A binder for this site has to cover greasy helical surfaces that lie among many charged side chains, most of them arginines and glutamates. It must bury hydrocarbon without leaving a charge stranded away from water or a partner. The target was an RNA polymerase sigma-70 factor of the ECF subfamily from Methylobacteriaceae, and the binder was a helical miniprotein of 63 residues.

Target sequence: MLPAGTPADPDLRECLLGAIPALRAFAHALTDDGARGDDLVQDALLRAWSGADGAGDRDATAWLFTILRARFYAERRQRPRVGPRKREGLRPDPPERRRESVRPDRSETVRFREALRRLPDAQREALILVGGQRFTYGEAAAICGVAVGTLKSRVARARARLAAELERRPPRP

Starting binder: MPEYLKRLEKAIEEFMKDHPEEAKEMVKEHEEYAKEKGINSEDAKKDLLLDLFIYVYFVLELS

Computed backbone of the complex, before any changes:
């Protein structure tokens, strides 16, 4: 017996499955932890799958991102000490592919990743949604549950803070 | 000009060659925004480079 809320609409199922790569990228960027990011993706998909009343393709994708976002903040509230600073156990190693294709950029990629991690959660998510995922300001605001002006302000502050972090002297000369 | 911006510019160039239409769109969006808000061209370029790097970072993470 299928659980109540399993998407009966094949188009909705296809939309949710098609959104998985973008959702993974969002989750990994928010958590800076591949295993935790994948757990969030799985949890969000299960919730969307069992409770989907989504309308239209845009709403289904944004709805899925909304669920994942809600789960991310719920986890943060449960584990206030959980942060990118002190990870236990498995940590994401650099990809095994030839990181060489970005050799000078690999240093900048590491700095960028660290700078992203230092942003407040609200600023980081806004920047990822608009910059990385290229949601409109309106779509990103809906995902975050804030007014468009608030989202725009977060993006502007996120850019300023990211620039300041990237301008800092590296700790090891 | 800050040194990190030169490195970002260089890292972005390869992506821009592979995605010329997306690059043109982002440049146009930033120029229009800067004009609307009265942002000088140097600050607008800084914002553009940051946004381009964010997008490139996401492409690299996916691939």

All structures and outcomes described here were predicted by a model, and none was observed in an experiment. Each design was made from, and compared with, the best one so far, called the reference. Edits always refer to the binder.

## Design 1: a position in each helix

The first design combined A11S, E29Q and L60F. In the starting binder, Ala11 lay against the target's Asp105, Glu29 formed a salt bridge with its Arg134, and Leu60 grazed its Val102.

The set was predicted to be tolerated, with no real gain, and was not kept. Ser11 and Gln29 made only glancing contacts, while Phe60 settled against the target's Val102, Arg103 and Pro104. The added packing may have offset the lost salt bridge, or neither may have mattered much.

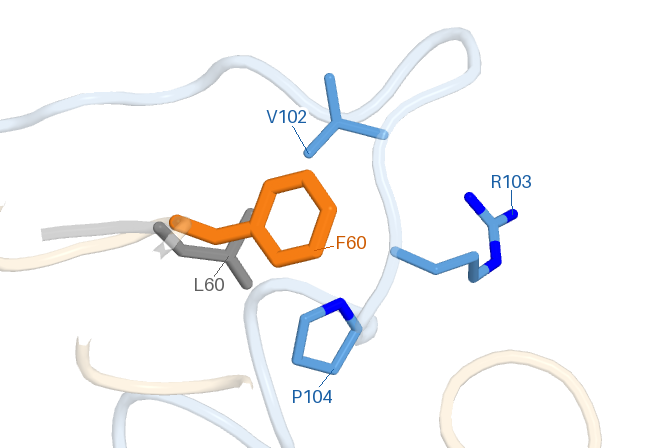
L60F beside target Val102, Arg103 and Pro104, with the old side chain in gray, the new one in orange and target residues in blue. These views use one predicted model apiece and draw its polar contacts as dashes; the text counts only contacts that most of the models share.

## Design 2: a loop asparagine

N40S changed a loop residue that had no lasting contact with the target.

The prediction was neutral, and the reference stood. Ser40 was equally detached, so exchanging small polar side chains here probably left the interface undisturbed.

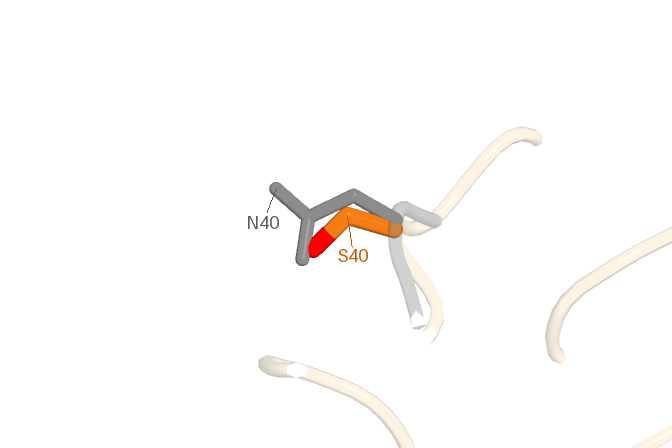
N40S, with the old binder overlaid on the new pose and no target residue near enough to draw.

## Design 3: the first and third helices

A11H, K46R and F53Y came together. Binder Ala11 touched target Asp105, Lys46 had no regular partner, and Phe53 rested on target Glu108 and Phe112.

This combination was predicted to be strongly advantageous and became the reference. His11 brushed the target's Glu108 and Thr109, Arg46 just reached its Ala160 and Ala163, and Tyr53 stayed on its Phe112. Binder Arg7 stopped packing against target Glu108. These modest changes did not explain so large a gain, and no single edit could be credited.

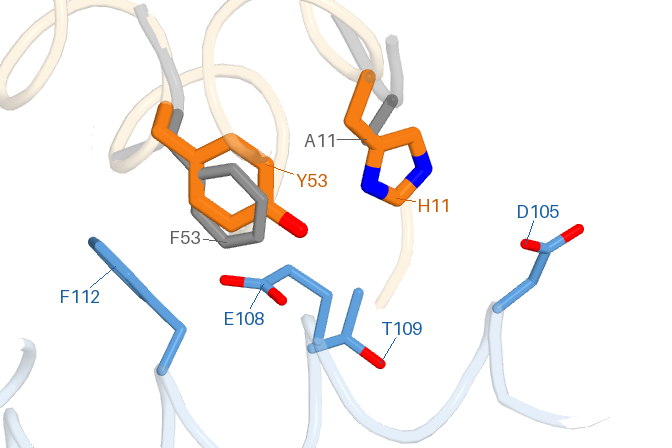
F53Y and A11H with target Asp105, Glu108, Thr109 and Phe112.

## Design 4: a hydroxyl and a carboxylate

Y33F and E61L each removed a polar group. Binder Tyr33 had leaned on target Tyr137, and Glu61 on target Thr109.

The pair proved advantageous in the prediction and was carried forward. Phe33 kept its partner and added the target's Lys152 and Ala156, while Leu61 remained at Thr109. Elsewhere, binder His30 gained a hydrogen bond to target Arg159, and binder Glu25 lost a salt bridge to target Arg134. Less polar side chains may have been easier to bury, with a ring suiting the small alanine and the lysine's hydrocarbon stem.

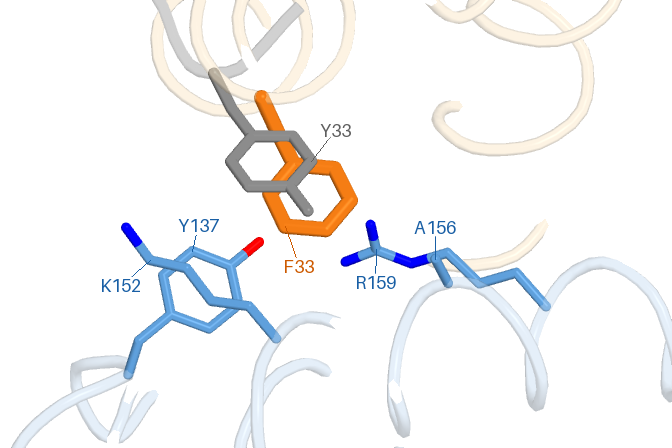
Y33F among target Tyr137, Lys152, Ala156 and Arg159.

## Design 5: two tyrosines

Y4A and Y53K replaced two binder rings. Tyr4 lay against target Leu166 and Glu167, hydrogen bonding to the latter. Tyr53 covered target Phe112 and hydrogen bonded to target Thr109.

The change was predicted to be damaging and was dropped. Ala4 only skimmed the target's Glu108 and Arg111, and Lys53 touched Phe112 without the bond to Thr109. Binder Arg7 also lost its salt bridge to Glu108. Reduced aromatic cover was a plausible cause, though its share at each position was unknown.

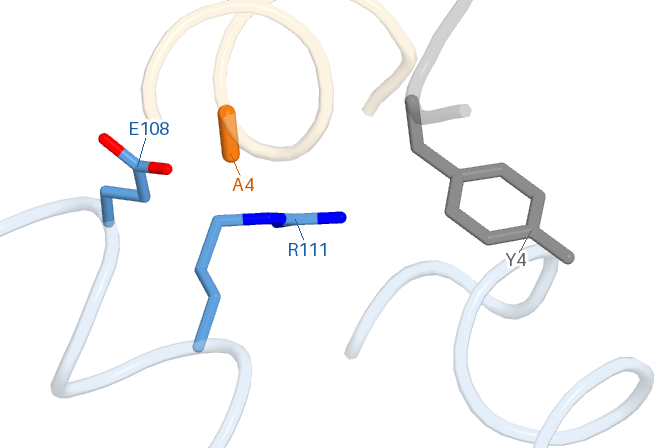
Y4A near target Glu108 and Arg111, with the old binder overlaid on the new pose.

## Design 6: rings on the third helix

Y55F was paired with F58S. Binder Tyr55 rested on target Arg134, and Phe58 spread across target Ala25, Ala29, Ile128, Gly132 and Gln133.

The predicted effect was advantageous, making this the new reference. Phe55 stayed on Arg134, whereas Ser58 merely grazed Gly132, and binder Leu61 left target Thr109. Contacts shrank, so they offered no direct explanation. The large ring at 58 may have been crowded, or removing the hydroxyl at 55 may have helped.

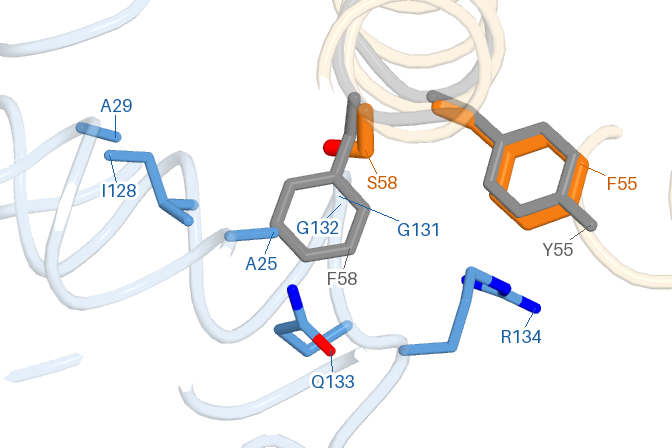
F58S and Y55F with target Ala25, Ala29, Ile128 and Gly131 through Arg134.

## Design 7: neighboring helical turns

The next edits were Y57L and L61M. Binder Tyr57 touched target Thr109, Phe112, Arg113 and Leu116, while Leu61 now lacked a stable partner.

Both together were predicted to be tolerated, leaving the reference unchanged. Leu57 retained only Phe112, and Met61 stayed free. Binder Leu8 also reached Phe112, and binder Ser58 hydrogen bonded to target Gln133 and the Gly132 backbone, perhaps compensating for the smaller side chain.

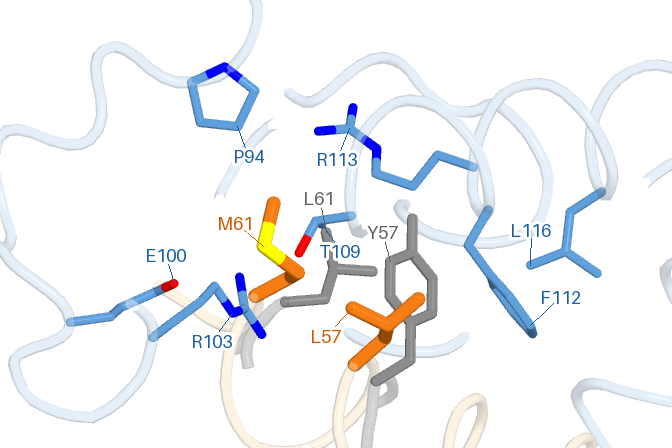
Y57L and L61M with nearby target residues, including Thr109, Phe112, Arg113 and Leu116.

## Design 8: the second helix and the tail

This design carried M26L, F33R and L62F. Binder Met26 lay along target Arg134, Phe33 sat among target Tyr137, Lys152 and Ala156, and Leu62 made no consistent contact.

The model predicted a severely damaging result, and the edits were discarded. Leu26 lost its partner, and Arg33 stood near the like charge of target Arg159. Binder Glu36 and Lys37 both released target Lys152. Phe62 reached the target's Arg24, Ala25 and His28, but repulsion and lost packing along the binder's second helix may have outweighed this.

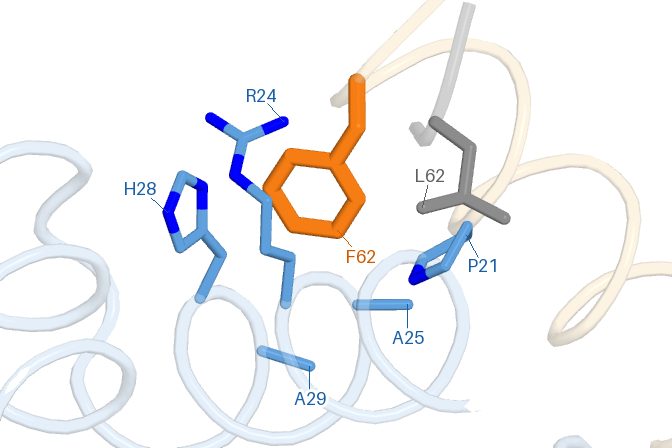
L62F beside target Pro21, Arg24, Ala25, His28 and Ala29.

## Design 9: acid to amide

D47N neutralized a binder aspartate that lay against target Arg159.

It was predicted to be tolerated, without displacing the reference. Asn47 kept the contact, suggesting that this position did not need a charge. The hydrogen bond from binder Tyr4 to target Glu167 disappeared, as did the contacts of binder Glu36 and Lys37 with target Lys152, at no evident net cost.

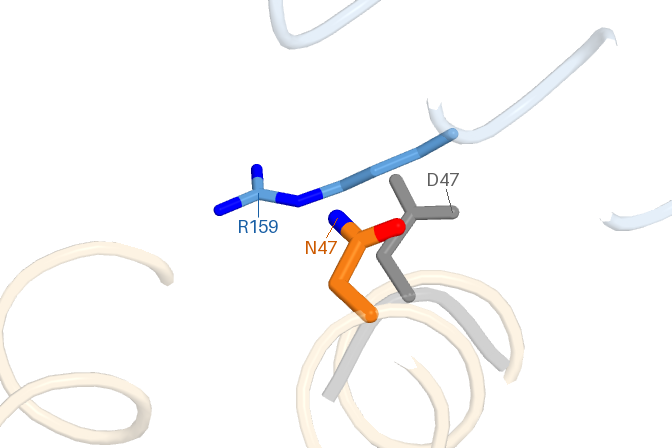
D47N next to target Arg159.

## Design 10: three tyrosines

Y4D, Y53S and Y57K were applied together. Binder Tyr4 engaged target Leu166 and Glu167, Tyr53 covered target Phe112, and Tyr57 spanned target Thr109, Phe112, Arg113 and Leu116.

Heavily damaging by prediction, the set was abandoned. Asp4 turned to a salt bridge with target Arg111, Ser53 and Lys57 touched only Phe112, and binder Ile54 lost target Gly131. Polar replacements probably covered this hydrophobic surface poorly, something leucine at 57 may still have managed.

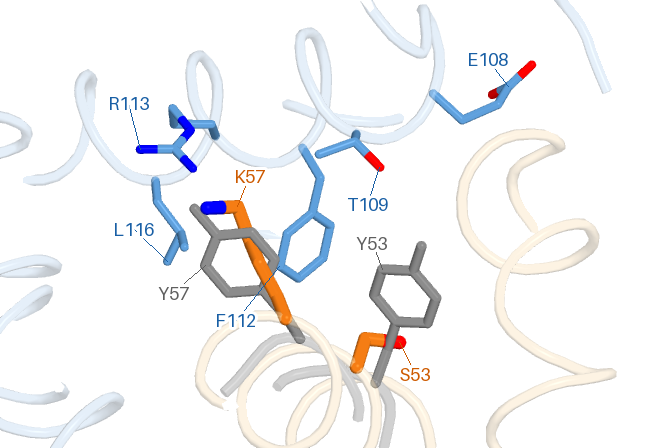
Y57K and Y53S with target Glu108, Thr109, Phe112, Arg113 and Leu116.

## Design 11: a glutamate and two rings

E22Y accompanied Y53I and F55T. Binder Glu22 formed a salt bridge with target Arg134, Phe55 leaned on that same arginine, and Tyr53 lay on target Phe112.

The outcome was predicted to be severely damaging, and the reference stayed. The model could not place the binder reliably, so no new contacts could be read. Disturbing the grip on both Arg134 and Phe112 may have been too much.

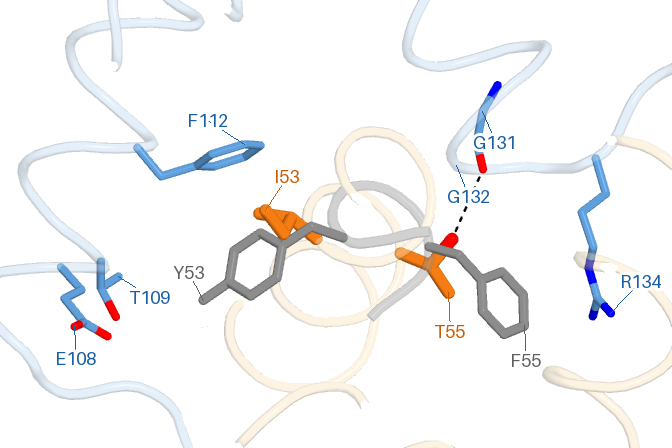
F55T and Y53I with target Glu108, Thr109, Phe112, Gly131, Gly132 and Arg134.

## Design 12: two smaller side chains

F55S and L60V shortened binder residues. Phe55 rested on target Arg134, whereas Leu60 had no persistent contact.

The pair was rejected as strongly damaging in the prediction. Ser55 only brushed the target's Gly131, Gly132 and Arg134, although the Val60 backbone hydrogen bonded to its Arg113. Binder Glu29 lost its salt bridge to Arg134, and Ile54 lost Gly131. A flat ring at 55 probably supported the arginine better than serine or threonine could, though neither was tested alone.

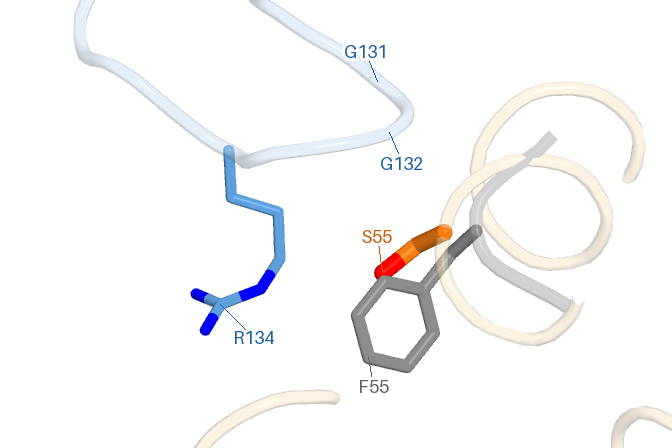
F55S facing target Gly131, Gly132 and Arg134.

## Design 13: positions 37, 58 and 60

K37Y, S58E and L60Q followed. Binder Lys37 lay against target Lys152, Ser58 grazed target Gly132, and Leu60 was unengaged.

These edits were predicted to be damaging and were not retained. Tyr37 kept Lys152, Gln60 skimmed target Thr109, and Glu58 touched target Ala25 while hydrogen bonding to target Gln133. Binder Ile54 again lost target Gly131. The new bond may not have repaid the cost of placing a carboxylate in a tight, largely nonpolar spot.

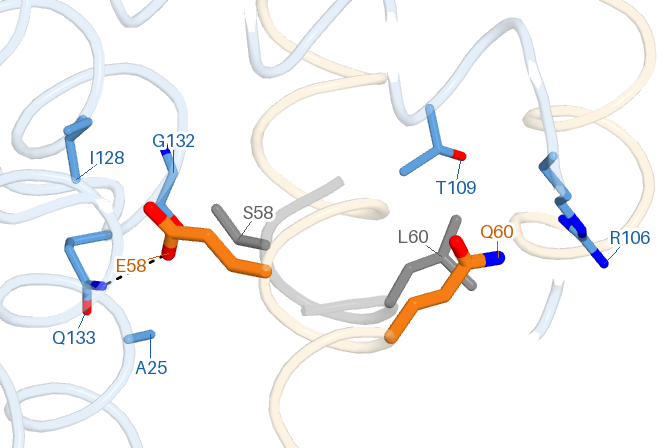
S58E and L60Q with target Ala25, Arg106, Thr109, Ile128, Gly132 and Gln133.

## Design 14: both ends of the third helix

R46Q came with L62I. Binder Arg46 lay across target Ala163, and Leu62 had no regular contact.

The predicted damage was large, so the reference was kept. Gln46 no longer held the target, while Ile62 met its His28. Binder Met26 and Phe33 lost target Arg134 and Lys152, respectively. These distant losses suggested a shifted pose, but either edit could have caused it.

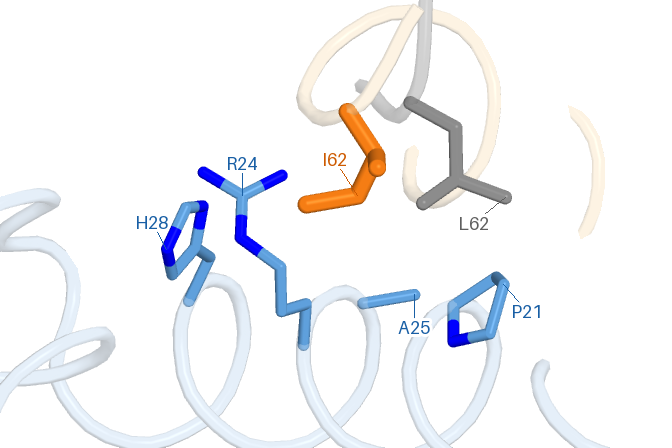
L62I near target Pro21, Arg24, Ala25 and His28.

## Design 15: one hydroxyl

Y4F removed the hydroxyl from binder Tyr4, which lay against target Leu166 and Glu167 and hydrogen bonded to the glutamate.

Alone, this edit was predicted to be severely damaging, and it was dropped. Phe4 kept Leu166 but left Glu167 for the target's Glu108, Arg111 and Phe112. The hydroxyl may have helped position the ring. That could be only part of the explanation, since D47N lost the same bond harmlessly and the design containing Y4A suffered less.

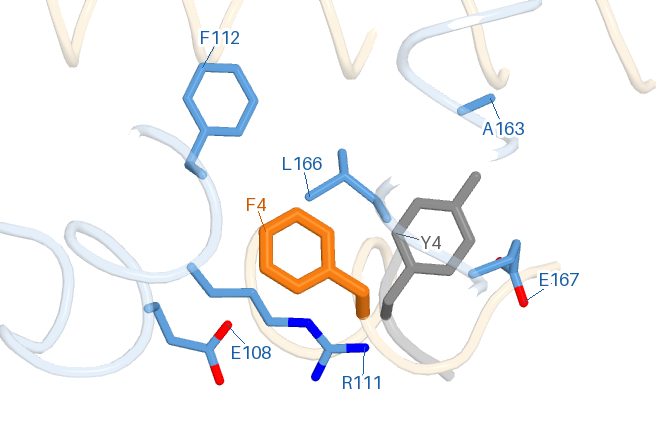
Y4F among target Glu108, Arg111, Phe112, Ala163, Leu166 and Glu167.

## Design 16: a valine on the third helix

V56Y enlarged a binder residue that had no sustained contact with the target.

The edit was predicted to be advantageous and was adopted. Tyr56 only grazed target Thr109, but binder Leu61 now nestled against target His28 and Ala29. The benefit may therefore have been indirect, through better seating of the end of the helix.

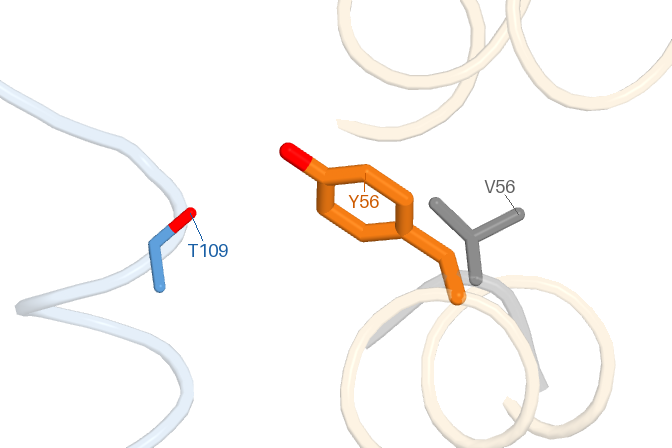
V56Y beside target Thr109.

## What the site asked of a binder

Design 16 was the best overall, with a confidently modelled interface and a large predicted advantage over the start. It carried A11H, Y33F, K46R, F53Y, Y55F, V56Y, F58S and E61L.

Final binder: MPEYLKRLEKHIEEFMKDHPEEAKEMVKEHEEFAKEKGINSEDAKRDLLLDLYIFYYSVLLLS

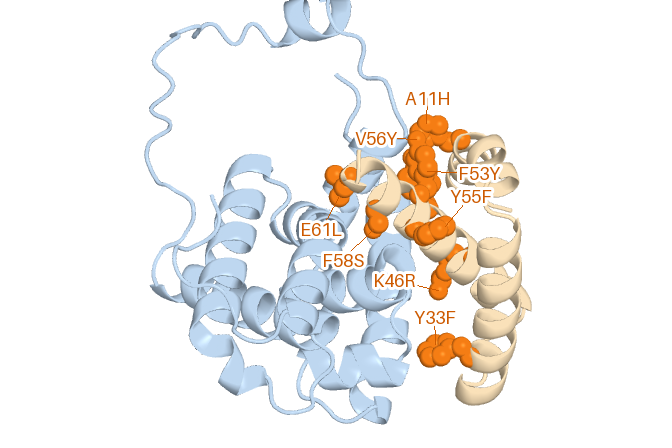
The final complex, with the target in pale blue, the binder in pale orange and the side chains that differ from the start as orange spheres.

The predictions favored a largely hydrophobic third helix as the center of the interface. Binder Leu50 and Ile54, never varied, covered target Leu162, Ala163, Phe112, Leu127 and Gly131. Around them, the preferred binder had aromatic rings at 53 against target Phe112 and at 55 against target Arg134, tyrosine or leucine at 57, a small serine at 58, and leucine at 61 by target Ala25, His28 and Ala29.

On the flanks, the predictions favored binder Phe33 by target Tyr137, Lys152 and Ala156, and binder Arg46 over target Ala163. Binder Glu29, Glu36 and Asp51 formed salt bridges with target Arg134, Lys152 and Arg159, respectively. Single edits supported only tyrosine at 4 and at 56, along with some freedom at 40 and 47, so the other preferences were less certain.

The predictions argued against replacing Tyr4, even with phenylalanine. More tentatively, they disfavored giving up the rings at 53 and 55, placing a positive charge at 33 near target Arg159, introducing a charge at 57 or 58, and exchanging Leu62 for phenylalanine or isoleucine.